Fitting an antibody to the strands of Sm protein F

The site on fungal Sm protein F posed a mixed chemical problem. It consisted mostly of strands on which greasy isoleucines and aromatic rings lay among charged side chains, many of them glutamates. Covering nonpolar surface is generally favorable, but taking water away from a charge is costly unless something replaces it. The binder was an antibody Fv, and all the structures and binding effects described here came from computation, with none measured.

The target sequence: MSSFQPINPKPFLKTLIGKQVIVRLKWNKTEYKGTLISIDNYMNLQLDKTSEVIYEDGEKKEEVIGEIFIRCNNVLFIREDKEVQNGSDSGEADVKMEDGN

The starting antibody: VH: DVQLQQSGAELVRPGASVKLSCKASGYTSTSYSAHWVKQTPVHGLEWIGAIIVGTGVEAYSQKFKGKATKTADKSSSTAYMELRSLTSEDSAVYYCTIGRRLISPLRYWGQGTLVTVSS VL: DIVMTQSPKSMSMSVGERVTLSCKASENVNNKLSWYQQKPEQSPKLLIYGASTRHTGVPDRFTGSGSATDFTLTLSSVQAEDLADYYCGQQYNGQITFGAGTKLELK

Modelled complex:
């Protein structure tokens, strides 16, 4: 493992444009899975072909919702959605938008 | 019982902006979607967009993306929509509605706000 | 955009008659179809969602059916208070679009 350095999230976030991503919200277990179309100067996210993933009574519910806009202050993390991986492998590819819960 | 109280009718000049409000009461969920719908005789019902009250996640109709800005205040259970650069084409009744998810059936409707744009 | 086409445009009925309203989607919307009632000078009110599920408080005489692109709303016995415009609306794949409505008038 290399020496610790804080990651500047904006340059890394730009590498995700055009890719399938998973965006996790701070306030609940809600995730948005879709194509990252753009980011703005405040690091707000525009996704397309998006599914909204929630949990109701322990059951996963997924609905296709299309194009959405997510304000950065509500994002816990964003990561590339790698189809072949299962489980909680969220290594160094995860980009935290804001520290904390 | 769920009630949505919208702000009163607006008579405004072309080029101005107007901010409409919609206060929800009697709804027990702390996370819900607030939607806005435009109604005119010519175009009927047109969905403008939605915002999740609490998270701020939005969906929008491309037609209204540059016209309408949505915000919400979870603490007051109030959703807002600002219409900018008003023209006569913006004269309509505007409804707020509540759904369970960002894109969902529109379960409860406010009374509507009439916006009239005239010179 | 997914275009919703309703028929007929209007109809006149007597109390107690059975009426069927049609709504057709230009693309498959699965069961993401709702029906709304708008009485004169009032806001719309949800009747049916998920193609066939009645919203709370909606009388049993309202029945929704269909899937994919073809949907119907059936009133088994029209009542005087059912004078209204009826709209279908779809909530599929990131957009909500509505039909032009069917006006139900009583004789």
């Amino acid at each position: 493992m290399s020496s610790f350095q804080p990651i500047n999230p904006k340059p890394f976030l730009k590498t995700l444009i055009g890719k399938q991503v998973i965006v996790r919200l701070k306030w609940n277990k809600t995730e948005y899975k879709g194509t990252l179309i753009s980011i703005d100067n405040y690091m707000n996210l525009q996704l397309d072909k998006t599914s909204e993933v929630i949990y109701e009574d322990g059951e996963k519910k997924e609905e296709v919702i299309g194009e959405i806009f997510i304000r950065c202050n509500n994002v816990l993390f964003i990561r590339e959605d790698k189809e072949v991986q299962n489980g909680s492998d969220s290594g160094e590819a995860d980009v935290k938008m804001e520290d904390g819960n | 019982d769920v009630q949505l109280q919208q702000s009163g009718a607006e008579l405004v000049r072309p080029g101005a902006s107007v901010k409409l409000s919609c206060k929800a009461s009697g709804y027990t969920s702390t996370s819900y979607s607030a939607h806005w719908v435009k109604q005119t005789p010519v175009h009927g019902l047109e969905w403008i967009g939605a915002i999740i009250v609490g998270t701020g996640v939005e969906a929008y109709s491309q037609k209204f993306k540059g016209k309408a800005t949505k915000t919400a205040d979870k603490s007051s259970s109030t959703a807002y929509m600002e219409l900018r650069s008003l023209t006569s084409e913006d004269s309509a009744v505007y409804y707020c509605t509540i759904g369970r998810r960002l894109i969902s059936p529109l379960r409860y409707w406010g009374q509507g706000t009439l916006v009239t744009v005239s010179s | 955009d997914i275009v919703m086409t309703q028929s007929p445009k209007s109809m006149s009925m007597s109390v107690g008659e059975r009426v069927t309203l049609s709504c057709k989607a230009s693309e498959n919307v699965n069961n993401k179809l709702s029906w709304y009632q708008q009485k004169p000078e009032q806001s719309p009110k949800l009747l049916i969602y998920g193609a066939s599920t009645r919203h709370t408080g909606v009388p049993d005489r309202f029945t929704g059916s269909g899937s994919a692109t073809d949907f119907t709303l059936t009133l088994s016995s029209v009542q005087a208070e059912d004078l209204a415009d009826y709209y279908c609306g779809q909530q599929y794949n990131g957009q909500i679009t509505f039909g032009a409505g069917t006006k139900l008038e009583l004789k």

Residues were numbered sequentially along each chain, without an antibody numbering scheme. In the starting model, CDR-H2 lay against the target around I68, F69 and I70, while CDR-H3 reached target I65 and an acidic patch made of E52, E56 and E63. Each round made one mutation in the working design, meaning the best design found up to that point.

Round 1 made heavy-chain E58D in CDR-H2. The glutamate had rested against target F69, shared a backbone hydrogen bond with it, and formed a salt bridge to target R71. Predicted binding was about the same, and the mutation was not kept. The shorter aspartate retained only the backbone bond, which suggested that the glutamate's side-chain contacts had been worth little overall.

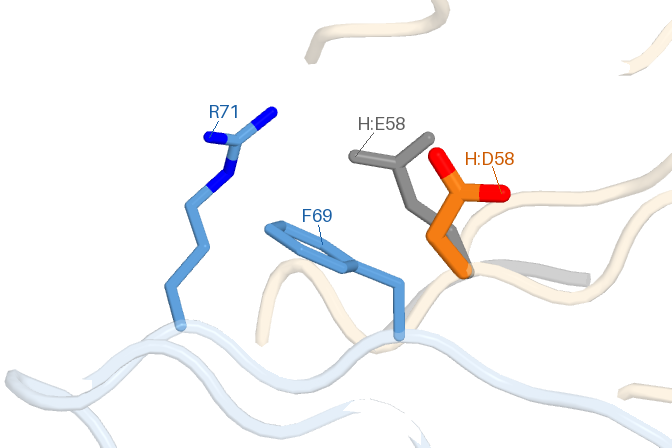
Heavy-chain E58D is shown with target F69 and R71, with the old side chain in gray, the new one in orange and the target residues in blue. In every panel, a dashed line is a polar contact in that particular model; a bond that most other predictions lack is treated as absent in the text.

Round 2 tried heavy-chain E58S, replacing the same glutamate beside target F69 and R71 with a small, neutral residue. The prediction again came out level, so the glutamate stayed. Serine held just the backbone bond to F69, and heavy-chain R100 lost its salt bridge to target E56. A negative charge at position 58 appeared dispensable.

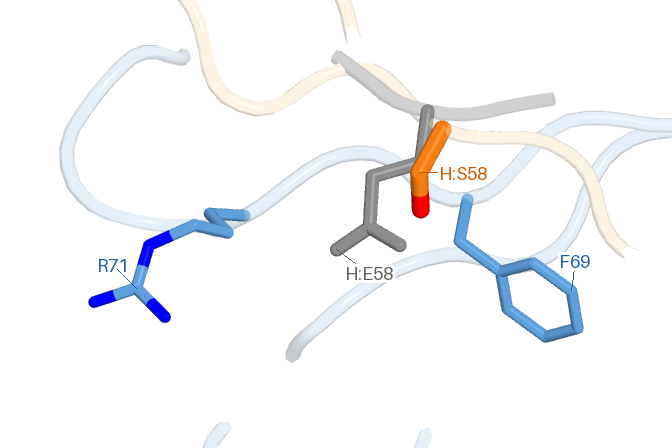
Heavy-chain E58S is shown beside target F69 and R71.

Round 3 moved to CDR-H3 with heavy-chain R100K, where the arginine had paired with target E56. Predicted affinity hardly moved, and the working design was unchanged. Lysine made the same salt bridge, so the two positive side chains seemed interchangeable here.

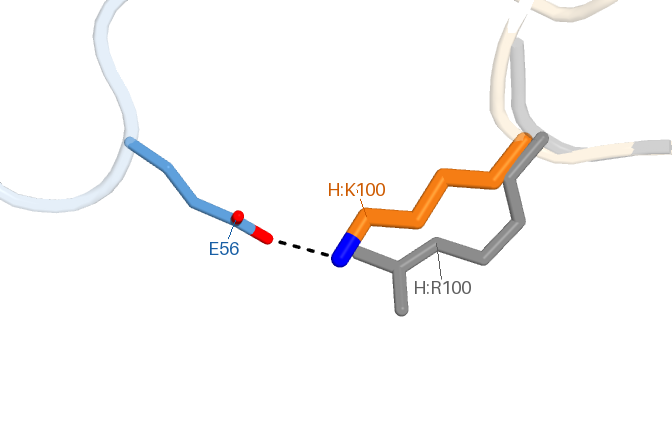
Heavy-chain R100K is shown with target E56.

In round 4 the mutation was light-chain G94Y, at a CDR-L3 glycine that had only grazed target V64, I65 and G66. Predicted binding was weaker, and the tyrosine was dropped. The variant could not be placed reliably on the target, leaving no contacts to interpret. One possibility was that the ring was too large for the space beside the target strand.

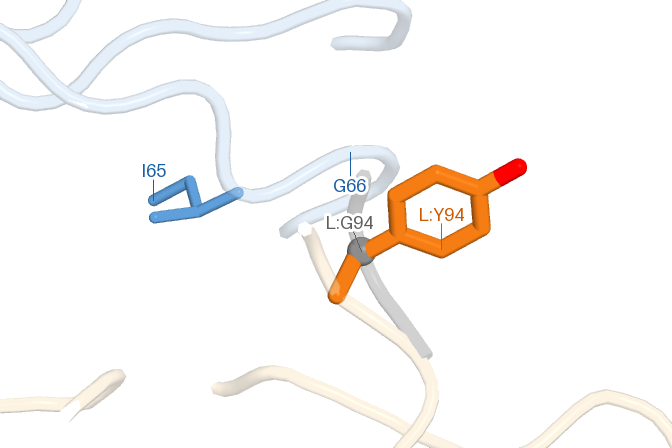
Light-chain G94Y is shown near target I65 and G66.

Round 5 introduced heavy-chain S29F in CDR-H1, where the serine had made no lasting contact with the target. There was no clear predicted gain or loss, and serine remained. Phenylalanine found no partner either, probably because this position lay too far from the interface.

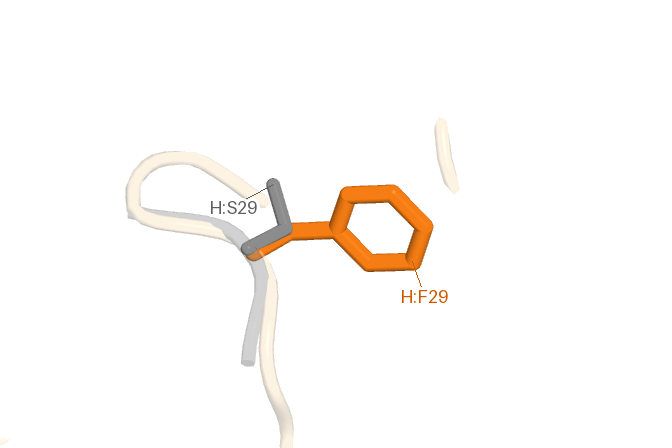
Heavy-chain S29F is shown with no target residue close enough to draw.

Round 6 tested heavy-chain R101L in CDR-H3. The arginine had formed a salt bridge with target E52, donated a hydrogen bond to that residue's backbone, and lain against target I54 and E63. The variant came out behind in the prediction and was discarded. Its bound arrangement was too uncertain to read, but leucine could supply neither the charge nor the side-chain hydrogen bond, a plausible handicap among these glutamates.

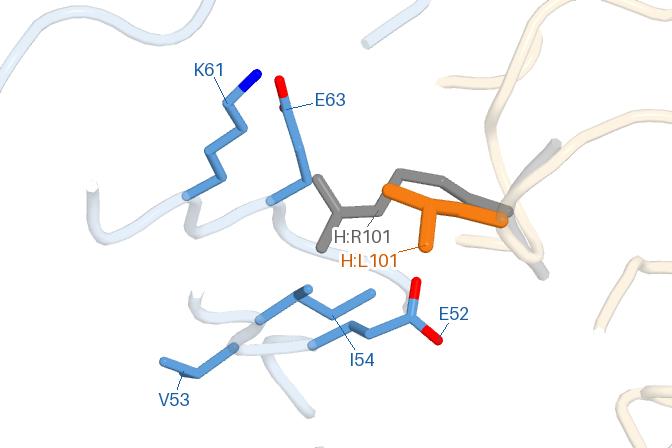
Heavy-chain R101L is shown with target E52, V53, I54, K61 and E63.

Round 7 made heavy-chain E58W, exchanging the glutamate that touched target F69 and paired with target R71 for a large aromatic residue. The mutation was predicted to stabilize the complex and entered the working design. Tryptophan kept the backbone bond to F69 and packed against target N44, F69 and R71. Its broad ring probably gained more by covering this surface than the salt bridge had provided, since both phenylalanine and arginine make good neighbors for an indole. Other contacts shifted too. Heavy-chain Y60, in the framework, left target E67 for F69, and heavy-chain R101 lost its hydrogen bond to the backbone of target E52.

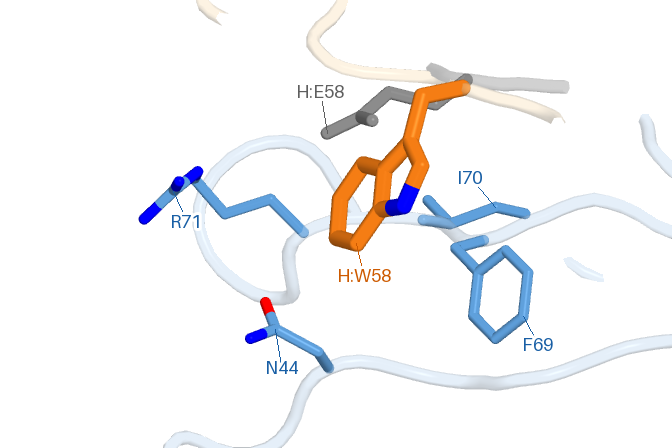
Heavy-chain E58W is shown among target N44, F69, I70 and R71.

Round 8 placed heavy-chain L102P in CDR-H3, at a leucine that had lightly brushed target I65 and I68. The predicted loss was large, and leucine was retained. Proline did pack against I65, so the contacts alone did not explain the result. Because proline restricts the backbone and removes its amide hydrogen, it may have strained the loop that positioned heavy-chain R101 and I103.

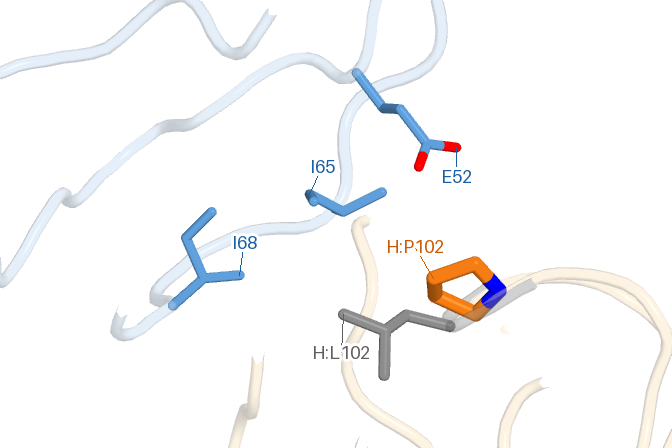
Heavy-chain L102P is shown with target E52, I65 and I68.

Round 9 tried light-chain G94V, at the glycine that now made only glancing contact with target V64 and I65. Predicted affinity was higher, and valine joined the tryptophan in the working design. It lay against I65 and formed a hydrogen bond with it, backbone to backbone, while heavy-chain Q62 lost its hydrogen bond to target E67. Valine favors an extended backbone and offers a compact nonpolar surface. It probably helped the loop settle along the target strand, in a space that the much larger tyrosine had not suited.

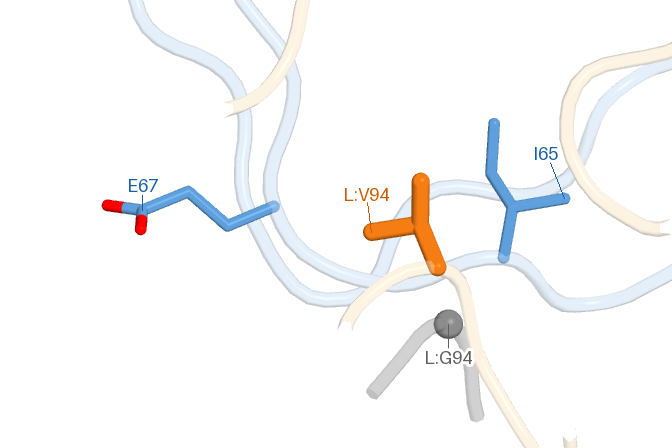
Light-chain G94V is shown beside target I65 and E67.

Round 10 applied heavy-chain W58E, putting the original glutamate in place of a tryptophan that by now covered target N44, F69, I70 and R71. This was predicted to destabilize the complex, so tryptophan stayed. Glutamate kept the contacts with F69 and recovered its salt bridge to R71, and heavy-chain Y60 gained a hydrogen bond to target Q46. These polar contacts apparently could not make up for the ring's wider packing, so the preference for tryptophan held with light-chain V94 present as well.

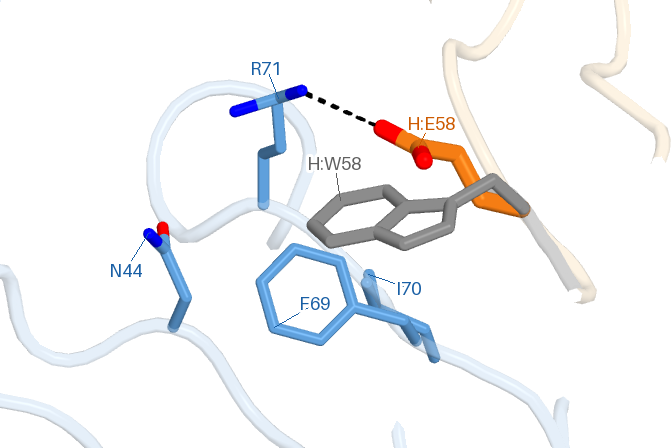
Heavy-chain W58E is shown with target N44, F69, I70 and R71.

In round 11, heavy-chain R100N removed the charge that had paired with target E56. Predicted binding was essentially unchanged, and the mutation was set aside. Asparagine had no persistent contact with the target. Together with the lysine result, this suggested that the salt bridge added little, perhaps because water satisfied both charges nearly as well.

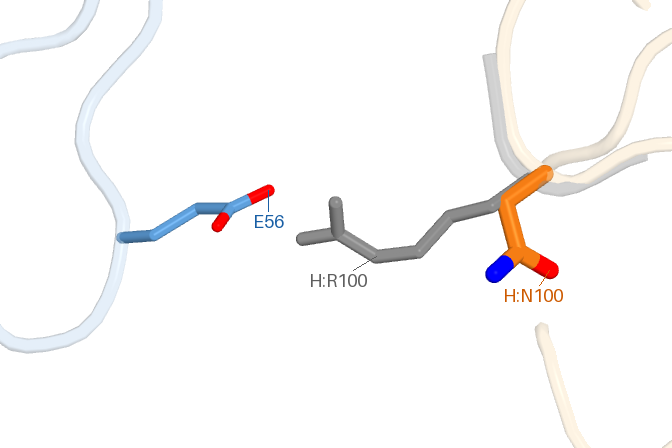
Heavy-chain R100N is shown near target E56.

Round 12 made heavy-chain R101I, at the arginine that still paired with target E52 and leaned on target I54. Predicted affinity was far lower, and arginine was kept. Isoleucine preserved the contact with I54 but lost the salt bridge. Both nonpolar replacements had now fallen behind, which implied that this position needed arginine's charge or reach in a way that its neighbor at 100 did not.

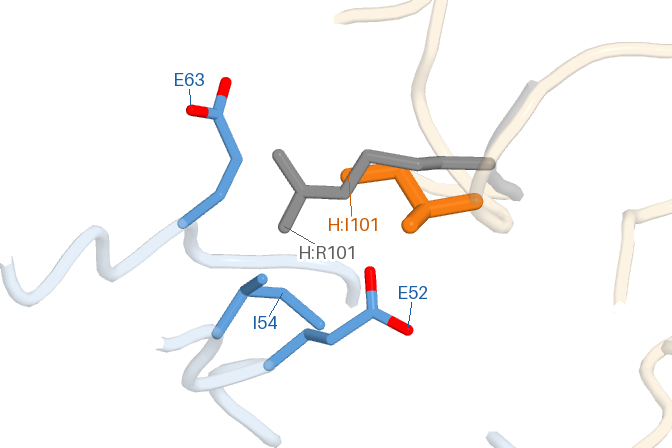
Heavy-chain R101I is shown with target E52, I54 and E63.

Round 13 tested heavy-chain G56P in CDR-H2, where glycine had sat at the very edge of contact with target F69, R71 and N74. The result was a predicted loss, and glycine remained. Proline touched target L25, I70, R71 and N74 and made a backbone hydrogen bond with R71, but heavy-chain T55 lost its backbone bond to N74. The added contacts may have come at the price of forcing the loop out of a shape that glycine adopted easily.

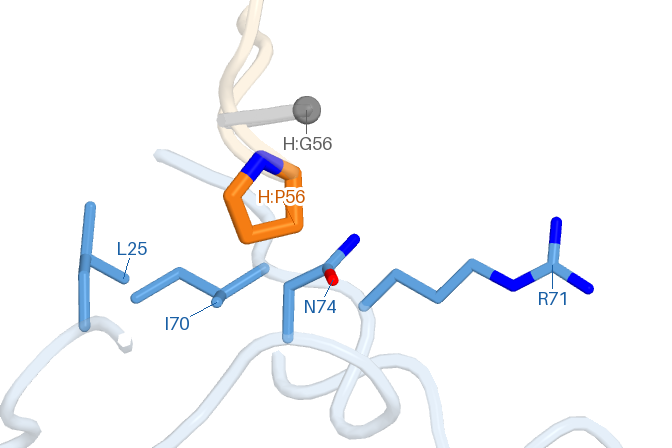
Heavy-chain G56P is shown among target L25, I70, R71 and N74.

Round 14 shortened a CDR-H3 side chain by one carbon with heavy-chain I103V. The isoleucine had rested on target E63 and I65. Predicted binding was stronger, and the mutation was carried into the working design. Valine touched the same residues, so the contacts offered no explanation. The smaller side chain may simply have fitted with less crowding.

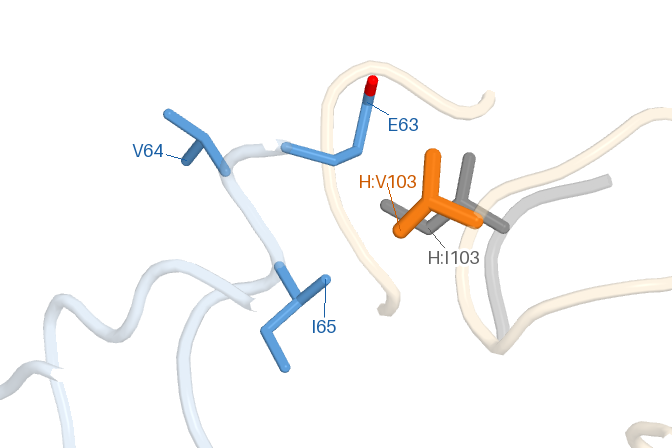
Heavy-chain I103V is shown beside target E63, V64 and I65.

Round 15 introduced heavy-chain G54D, at a CDR-H2 glycine with no regular partner on the target. The variant came out about even in the prediction and was not adopted. Aspartate also stayed clear of the target. Elsewhere, heavy-chain R101 gained a salt bridge to target E63, without evident benefit.

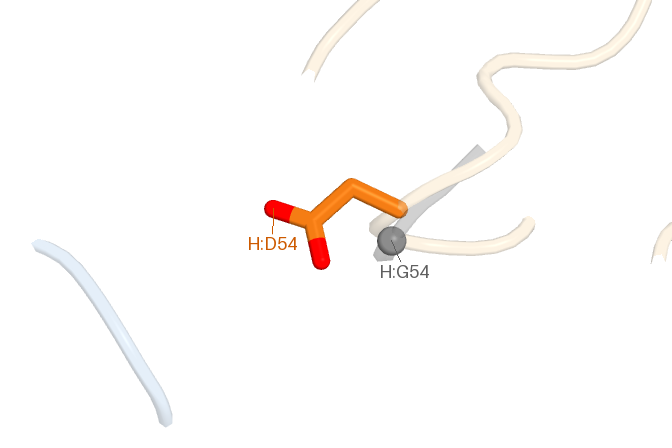
Heavy-chain G54D is shown with no target residue within drawing range.

Round 16 tried heavy-chain T55I in CDR-H2. The threonine had packed against target L25 and made a backbone hydrogen bond to target N74. Predicted affinity stayed much the same, and threonine was retained. Isoleucine only skimmed target L25, N28 and N74, while neighboring heavy-chain G56 gained a backbone bond with target R71. The loop seemed to have traded one attachment for another of similar value.

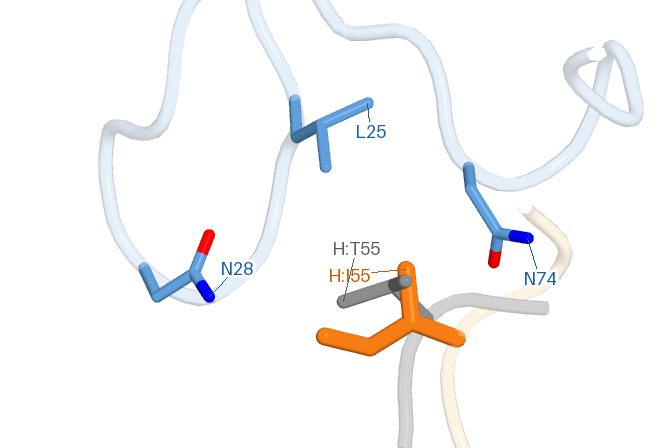
Heavy-chain T55I is shown with target L25, N28 and N74.

Round 17 made heavy-chain S29Y, at the CDR-H1 serine that still lay off the interface. The predicted effect was neutral, leaving the working design as it was. Like phenylalanine before it, tyrosine formed no stable target contact. Heavy-chain R101 switched its salt bridge from target E52 to E56, hinting that more than one glutamate in the patch could serve as its partner.

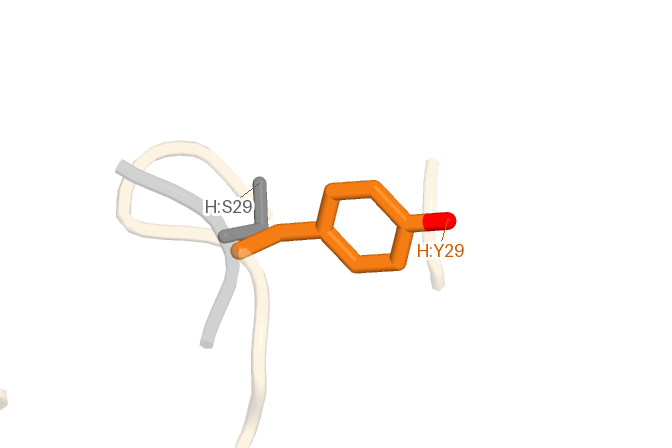
Heavy-chain S29Y is shown without target residues, as none lies near enough.

Round 18 tested heavy-chain T55V, putting a methyl group in place of the hydroxyl on the threonine that contacted target L25 and N74. Predicted binding was neither clearly stronger nor weaker, and the mutation was not kept. Valine made only faint contact with target L25, W27 and N74, and heavy-chain G56 again bonded to the backbone of target R71. The same compensation seen with isoleucine probably applied.

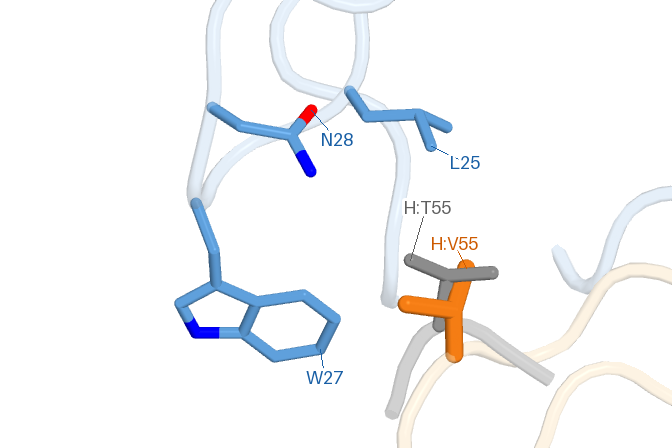
Heavy-chain T55V is shown near target L25, W27 and N28.

The best design overall was the one reached in round 14, carrying heavy-chain E58W and I103V together with light-chain G94V. It came out far ahead of the starting antibody in the prediction, and its interface was modelled with confidence.

The final sequence: VH: DVQLQQSGAELVRPGASVKLSCKASGYTSTSYSAHWVKQTPVHGLEWIGAIIVGTGVWAYSQKFKGKATKTADKSSSTAYMELRSLTSEDSAVYYCTIGRRLVSPLRYWGQGTLVTVSS VL: DIVMTQSPKSMSMSVGERVTLSCKASENVNNKLSWYQQKPEQSPKLLIYGASTRHTGVPDRFTGSGSATDFTLTLSSVQAEDLADYYCGQQYNVQITFGAGTKLELK

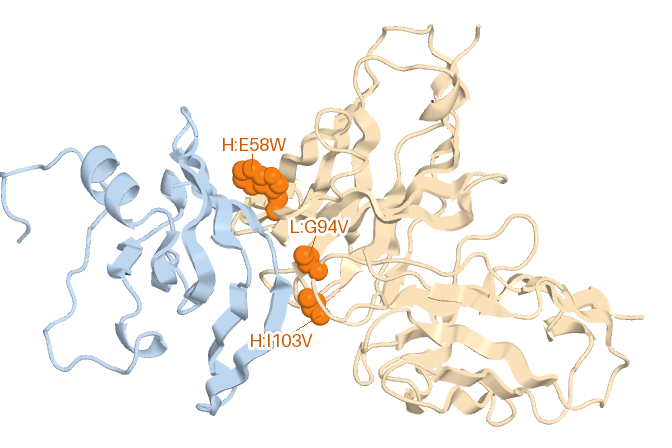
The whole final complex is shown with the target in pale blue, the binder in pale orange and the side chains that differ from the start as orange spheres.

The predictions favored a binder that hydrogen-bonded to the backbone of the target's strands and laid well-sized nonpolar groups beside those bonds. At heavy-chain 58 this meant a broad aromatic ring over target N44, F69, I70 and R71, in preference to an acidic or small residue. At light-chain 94 it meant a compact, branched side chain against target I65, a residue also covered by heavy-chain 103, where valine was preferred to isoleucine. The acidic patch called for a long, positive side chain at heavy-chain 101. Heavy-chain V57 on target Y32, I68 and I70, heavy-chain Y60 on target F69, light-chain N93 on target I65 and light-chain K32 paired with target E63 also supported the modelled interface, although none was varied.

Heavy-chain positions 29, 54, 55 and 100 tolerated the replacements tried but offered no predicted gain. The changes the predictions disfavored were a nonpolar residue at heavy-chain 101, a bulky ring at light-chain 94, and proline at heavy-chain 56 or 102, even where it added contacts.